User: The target is an AAA+ ATPase domain-containing protein from the Parcubacteria group. How does this 86-residue minibinder sit on it?

Target sequence: MSILILTGPAGSGKNTIAAVLSKRRAKCAVIDIDNVRQMLVQPHKAPWDGEEGHQQQILGVGNGCVLAKNFIQNGCDVLILDVLSNETLSLYKKLLPLHAPIVALLLPTLEEIKKRNATRPQMITTDQIALIYKSQEILKGYDQKIDTTKLSAEEVAEKLNVFF

Starting design: SSKFQQGMIIQIRADVAIDAGELDADEASAMAREVYSELEAEGDDNLSDDVVLDVLFDYLVEKGIDEDEINATLEEYRDILKEALQ

Here is the predicted structure of the unmutated complex.
Amino acid sequence: MSILILTGPAGSGKNTIAAVLSKRRAKCAVIDIDNVRQMLVQPHKAPWDGEEGHQQQILGVGNGCVLAKNFIQNGCDVLILDVLSNETLSLYKKLLPLHAPIVALLLPTLEEIKKRNATRPQMITTDQIALIYKSQEILKGYDQKIDTTKLSAEEVAEKLNVFF
Amino acid sequence: SSKFQQGMIIQIRADVAIDAGELDADEASAMAREVYSELEAEGDDNLSDDVVLDVLFDYLVEKGIDEDEINATLEEYRDILKEALQ
């Protein structure tokens, strides 16, 4: 049983690629950390929204790891979807020391990210998209980086299947 | 927007601190928490990016990190930090 963590900016293809990967497994769970964080409803703060938002980001990682361990114990492979920082990537490795999670960065060009987000219901500005993109460009400690600009979800999944 | 930008600057500086070896991940988490708290106590949600960077600099100095090391790290990652301020 294995854990794969997919990071990348909004529009990088994390959910689509996770769907393809999961269908290739006998038993596979997908843990979207955005959904895990939304379980805390009062107050709910975005990761960038002050001290409380930062603490809720850390809590979301912790809760995601609890879910991941439970799925592994019950015979599931696990995909975790989360936009990582160096801090949270380090935290995943600290909280999952015996599972050796593989971290994959999905990073198309910024131009492609802007194009993909222009066709989605989005509440963030172009400048905010660029800042999130830069946060992914500086990320360290991942095991695989894939430029998904010109690759289908199936092609990306095939590249990741070697490590998952 | 201004809160988003403050949060991203803090995250990026913390990530750079980890990558450069200025702080480990636990120390970077503590810095982010304390800097957020300090900025919130000022009560101005539209603080300039330079003010946020100055608060982060002062925090690192107070934790005993040499100013020349802090400045060398900022120079190494300057393009990323400058683009975050565009």

Model: All structures and binding effects here are computed, not measured. On the binder's first helix, Phe4 nestles among target Trp48, Gln128, Leu131 and Ile132, while Asp15 hydrogen-bonds to target Asn86. The second helix runs past target Glu51, His54 and Glu87, and the fourth reaches target Lys134 and Ile138. This design is the initial template, meaning the best so far, which each step edits and is compared with.

User: Tighter or looser binding after I18S/Y36L?

Model: Much looser, by prediction, with no reliable pose. In the template's first helix, Ile18 rests against target Asn86 and Glu87; in the second, Tyr36 covers target Gly50, Glu51 and His54. Both replacements are smaller and may leave gaps, but their effects can't be separated.

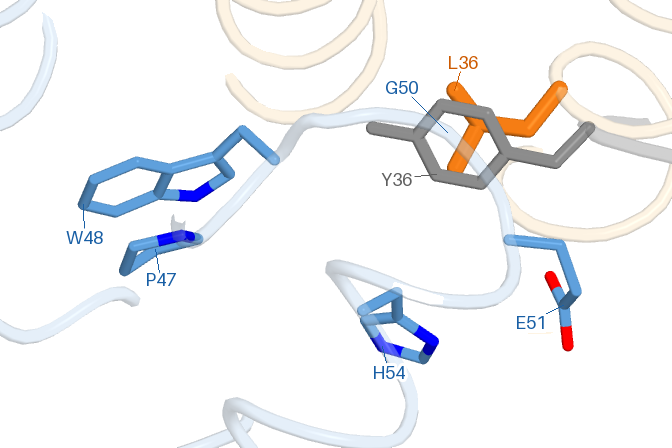
Y36L beside target Gly50, Glu51 and His54, with the old side chain gray, the new one orange and target residues blue. These views use one predicted model apiece and draw its polar contacts as dashes; some don't hold up in repeat predictions, and the text doesn't count them.

User: Would I regret ordering A25L/E83I?

Model: Probably; predicted binding gets worse. On the second helix, Leu25 presses against target Glu87 and Ser90, which alanine only grazes. On the fourth, Ile83 still touches target Lys134 but cannot form glutamate's salt bridge, a loss that may outweigh the added packing.

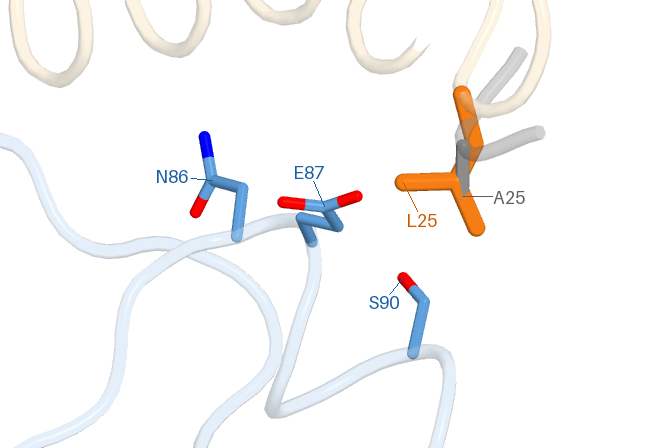
A25L near target Asn86, Glu87 and Ser90.

User: Is F4I/E40K likely to hurt the interaction?

Model: Yes, badly: the prediction finds no convincing complex. Isoleucine may fill the patch around target Trp48 less well than Phe4's ring. The second helix's Glu40 hydrogen-bonds to the backbone of target Glu51 despite their like charges, and lysine probably can't replace that bond. Either edit could be responsible.

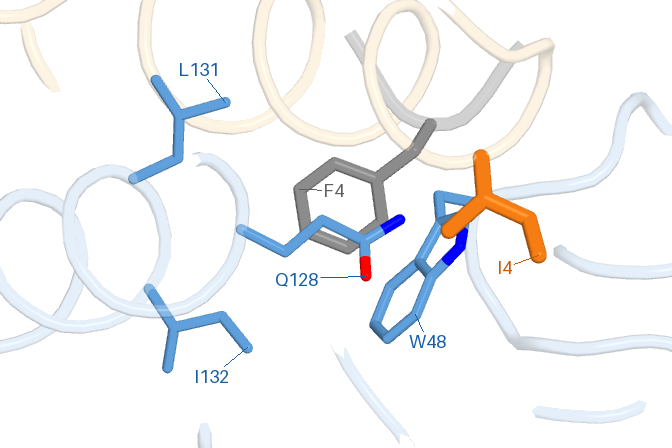
F4I among target Trp48, Gln128, Leu131 and Ile132.

User: What would you expect from K63Q/Y77H?

Model: Expect far weaker binding, with no dependable pose. Neither Lys63 in the third helix nor Tyr77 in the fourth steadily touches the target, so contacts don't explain this. The binder's own fold may be disturbed.

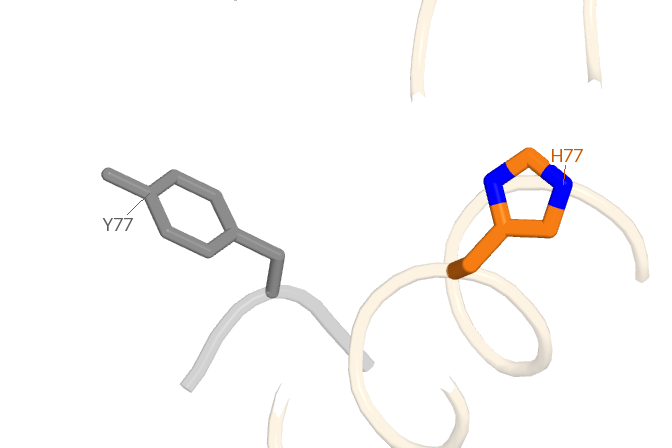
Y77H laid onto the template's pose, with no target residue close enough to draw.

User: Does I80F make binding tighter or looser?

Model: Neither, really, in the model, so the template stays. This fourth-helix position trades isoleucine's contact with target Ile138 for a ring against target Lys134, apparently an even exchange.

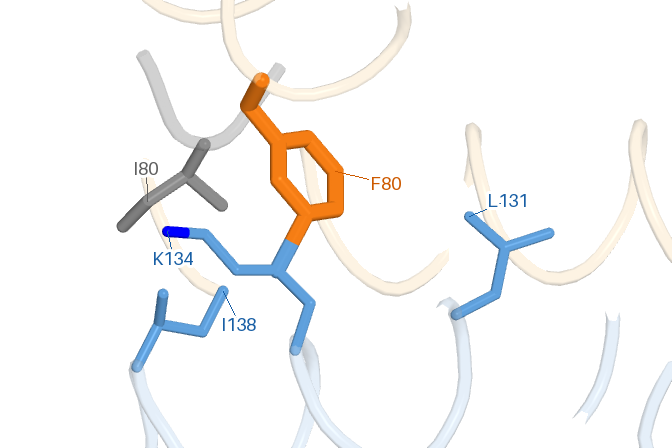
I80F near target Leu131, Lys134 and Ile138.

User: Is M8L/E40Y an order I'd regret?

Model: Probably; predicted binding falls sharply. Met8, on the first helix, touches target Leu131, and leucine also reaches target Trp48 and Ile132. But the binder's Phe4 loses target Leu131 and Ile132, its Arg33 loses target Glu51, and Tyr40 merely brushes target Gly50, without glutamate's hydrogen bond. The new contacts seem to come at the expense of more useful ones.

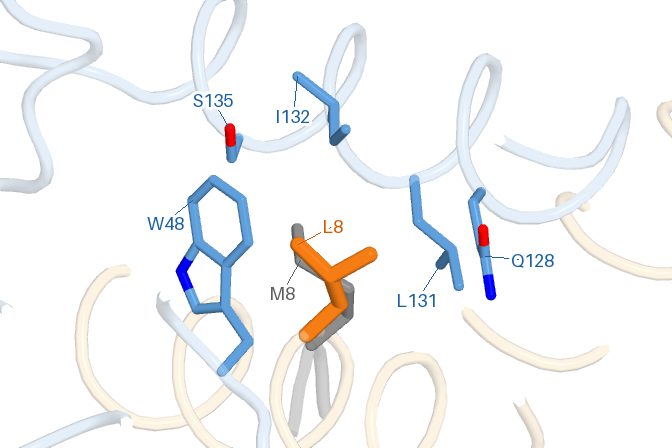
M8L beside target Trp48, Leu131 and Ile132.

User: Could F4N/Q11T harm the interaction?

Model: Yes, severely by prediction, leaving no trustworthy pose. Asparagine is small and polar for Phe4's largely hydrophobic patch, and threonine may fall short of target Ser85, which the first helix's Gln11 touches. Both are plausible causes.

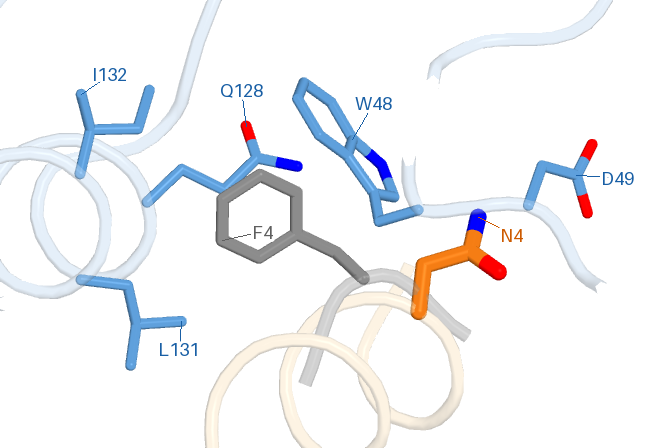
F4N amid target Trp48, Gln128, Leu131 and Ile132.

User: What should I expect if D15E is tested against the target?

Model: Expect much weaker binding; the model no longer settles on a pose. The binder's Asp15 fits against target Ser85 and Asn86, with backbone-involving hydrogen bonds to the latter. Glutamate keeps the charge but adds a carbon, which suggests that exact reach matters here.

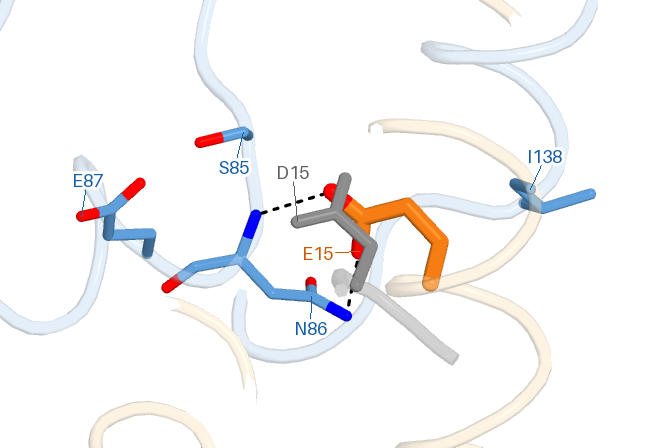
D15E next to target Ser85, Asn86 and Glu87.

User: Tighter or looser with K3R/A25Q?

Model: Looser, as modelled. At the start of the first helix, Arg3 keeps lysine's salt bridge to target Asp49 but loses its contact with target Trp48. Gln25 gains packing against target Glu87 and Ser90 and a hydrogen bond to Glu87's backbone, yet the pair still does worse.

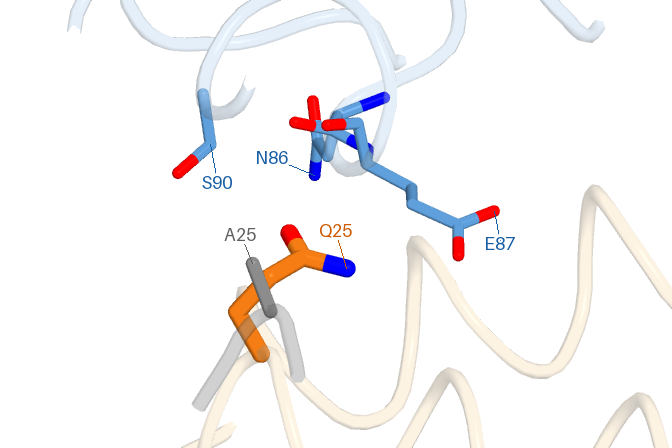
A25Q facing target Asn86, Glu87 and Ser90.

User: Would I regret S29D, binding-wise?

Model: No, predicted binding improves, and this becomes the template. On the second helix, Ser29 hydrogen-bonds to target Glu87, whereas aspartate bonds to target His54. The binder's Arg33 also gains target Gln55, and its Ala84 gains target Lys134. A carboxylate suits histidine, and these gains apparently outweigh having a like charge near Glu87.

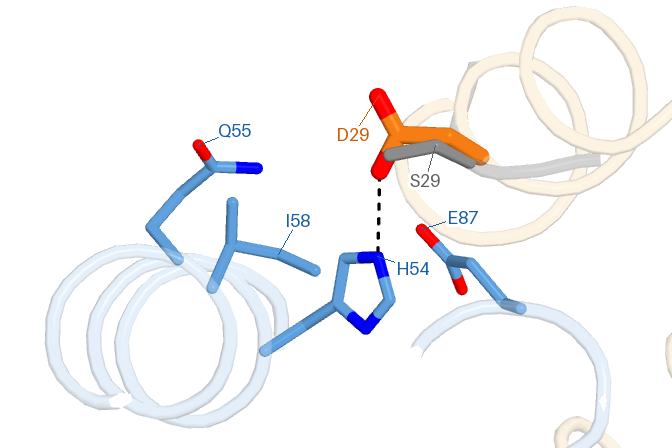
S29D with target His54, Gln55, Ile58 and Glu87.

User: Is R33H likely to damage the interaction?

Model: Yes, it is predicted to hurt. The shorter histidine keeps target Glu51 but no longer reaches Gln55. Farther away, the binder's Glu83 and Ala84 lose their salt bridge and packing, respectively, with target Lys134. Arginine's length may help keep the whole binder seated.

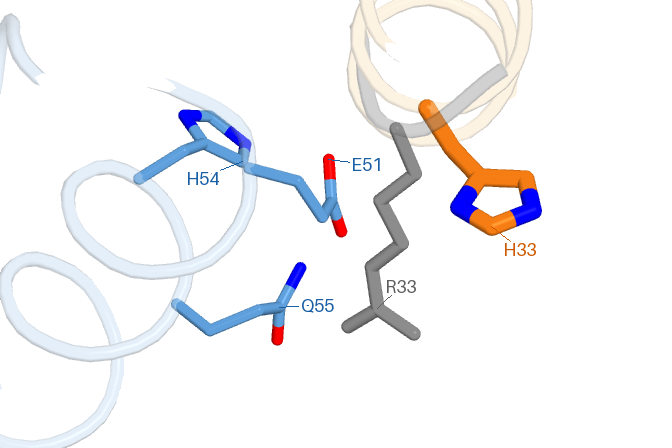
R33H alongside target Glu51, His54 and Gln55.

User: What would you expect with D49E/E75A on the binder?

Model: Expect stronger binding, so both edits join the template. Neither position, in the third and fourth helices respectively, steadily contacts the target before or after, so contacts offer no explanation. Both new residues favor helices, which might steady the fold.

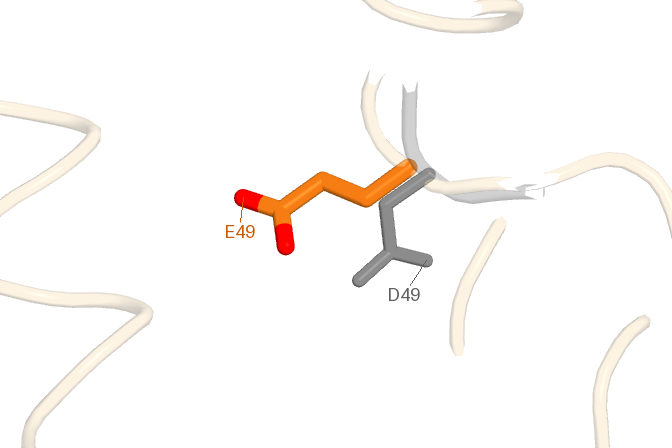
The binder's D49E, with no target residue near enough to show.

User: Is binding tighter or looser after S1M/I18L?

Model: Far looser in the prediction, with no credible pose. The binder's terminal Ser1 has no lasting target contact, so suspicion falls on Leu18. It matches isoleucine's size but branches differently and may fit target Asn86 and Glu87 poorly, though the pairing leaves that unproven.

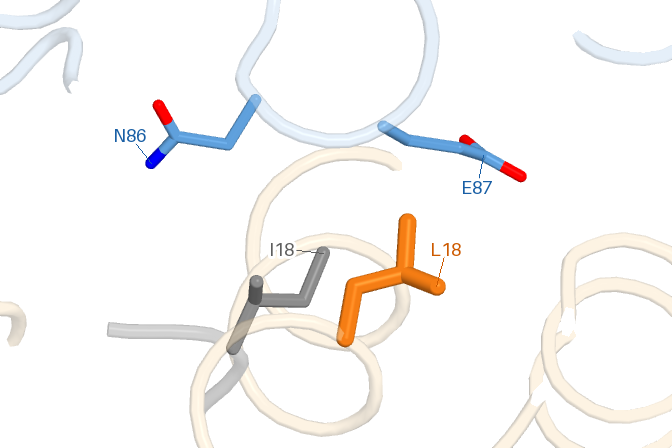
I18L beside target Asn86 and Glu87.

User: Might I regret ordering I18P/E40N?

Model: Probably; predicted binding is far worse and the pose is uncertain. Proline tends to break helices, here close to the binder's Asp15, while Asn40 may be too short to reach the backbone of target Glu51.

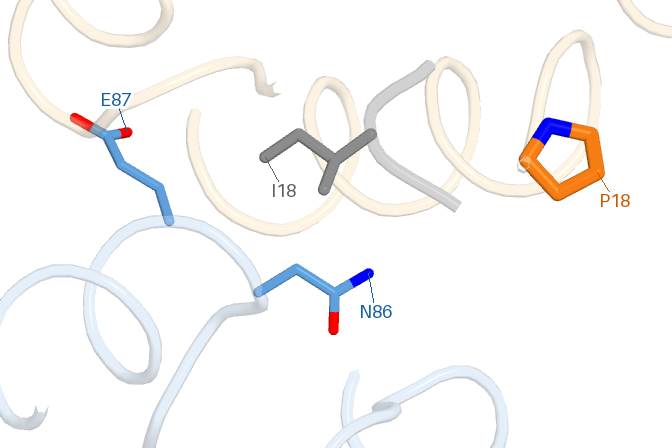
I18P laid onto the template's pose, near target Asn86 and Glu87.

User: Would G7N hurt the interaction?

Model: Yes, greatly, according to the model, which cannot place the binder reliably. Gly7 on the first helix just skims target Trp48. That slight contact may reflect a space too tight for asparagine's side chain.

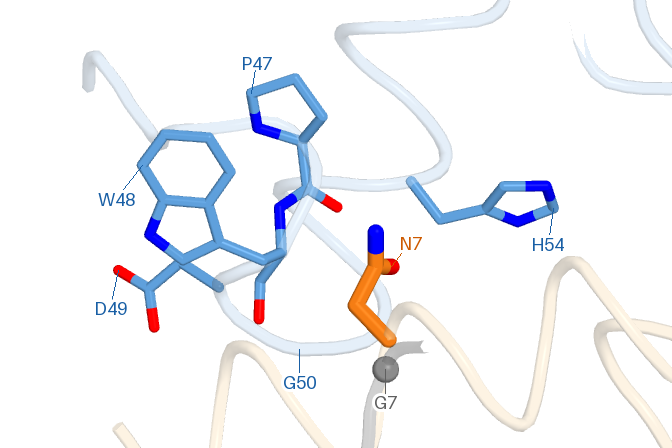
G7N near target Pro47, Trp48 and Asp49.

User: What do you expect from A17L/K63Q?

Model: Expect stronger binding, and both edits enter the template. Neither Leu17 on the first helix nor Gln63 holds a steady target contact, nor do the residues they replace. Elsewhere, the binder's Ala25 settles against target Glu87 and its Ile12 leaves target Ile138, so the benefit looks indirect. Since K63Q is tolerated here, Y77H is the likelier cause of the earlier drop, although the templates differ.

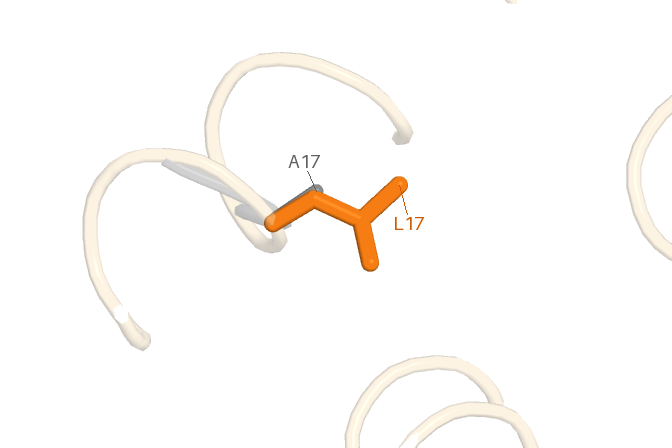
A17L, with no target residue close enough to appear.

User: Tighter or looser after V16L/D79A?

Model: Neither, really, by prediction, so the template is unchanged. On the first helix, Leu16 reaches target Ile138, unlike valine, and Ile12 regains it. The fourth helix's position 79 stays out of contact, while Ala84 gains target Ala130. However, the binder's Leu85 loses target Leu131 and its Glu83 nears the like-charged target Glu137, so gains and losses may cancel.

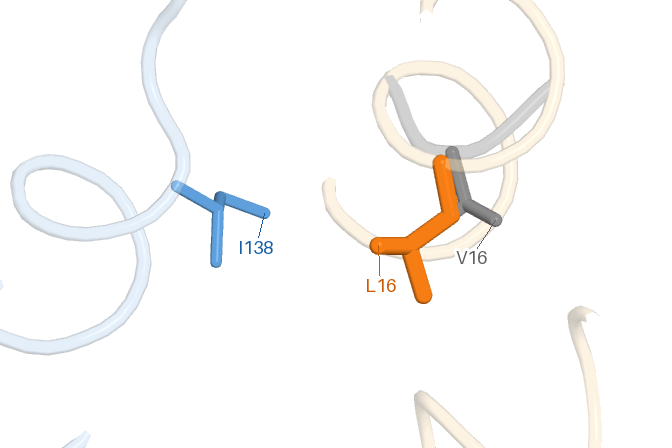
V16L next to target Ile138.

User: Is D26W something I'd regret ordering?

Model: Probably; modelled binding drops steeply, with no stable placement. Asp26 on the second helix forms a salt bridge with target Lys94. Tryptophan removes the charge and adds considerable bulk, and either could unseat the binder.

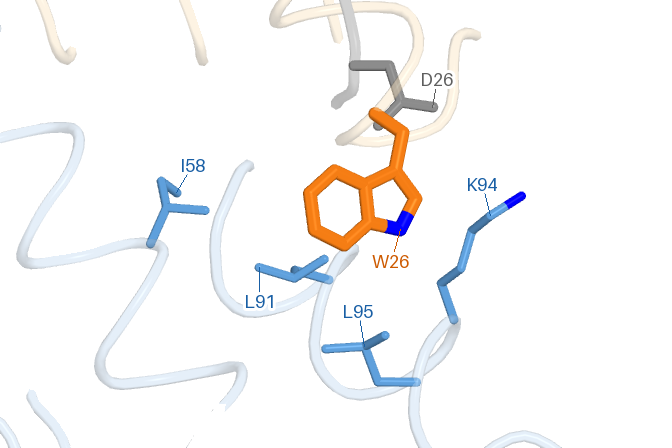
D26W among target Ile58, Leu91, Lys94 and Leu95.

User: Which design is best overall, and what does this target want?

Model: The best carries A17L/S29D/D49E/K63Q/E75A. It is predicted to bind far better than the start, with a confidently modelled interface.

Final design: SSKFQQGMIIQIRADVLIDAGELDADEADAMAREVYSELEAEGDDNLSEDVVLDVLFDYLVEQGIDEDEINATLAEYRDILKEALQ

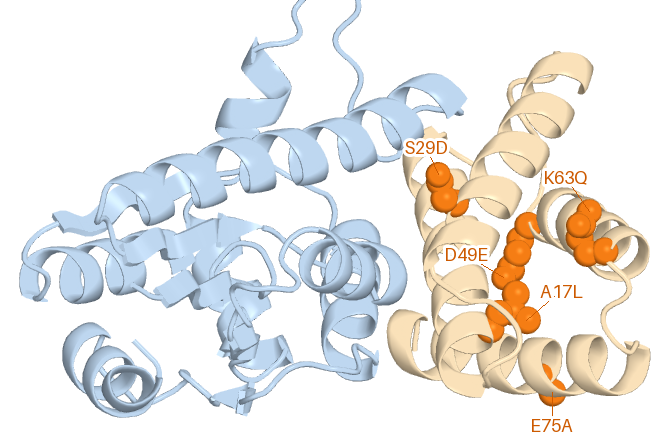
The whole final complex, with the target pale blue, the binder pale orange and side chains that differ from the start as orange spheres.

The predictions favor a first helix with room for target Trp48 at Gly7 and a short acid, Asp15, against target Ser85 and Asn86. They also seem to favor aromatic Phe4 in the Trp48 patch and branched Ile18 by target Asn86 and Glu87, though those positions change only in paired edits.

On the second helix, they favor Asp26 for target Lys94, Asp29 for target His54 and the long Arg33 for target Glu51 and Gln55. Paired edits more tentatively support a small Ala25, aromatic Tyr36, a hydrogen-bonding Glu40 and, on the fourth helix, Glu83 opposite target Lys134. Position 80 accepts isoleucine or phenylalanine.

They argue against enlarging Gly7, lengthening Asp15, shortening Arg33 or swapping Asp26 for a bulky neutral residue. Extra contacts alone don't ensure better predicted binding, and positions away from the interface can move it in either direction.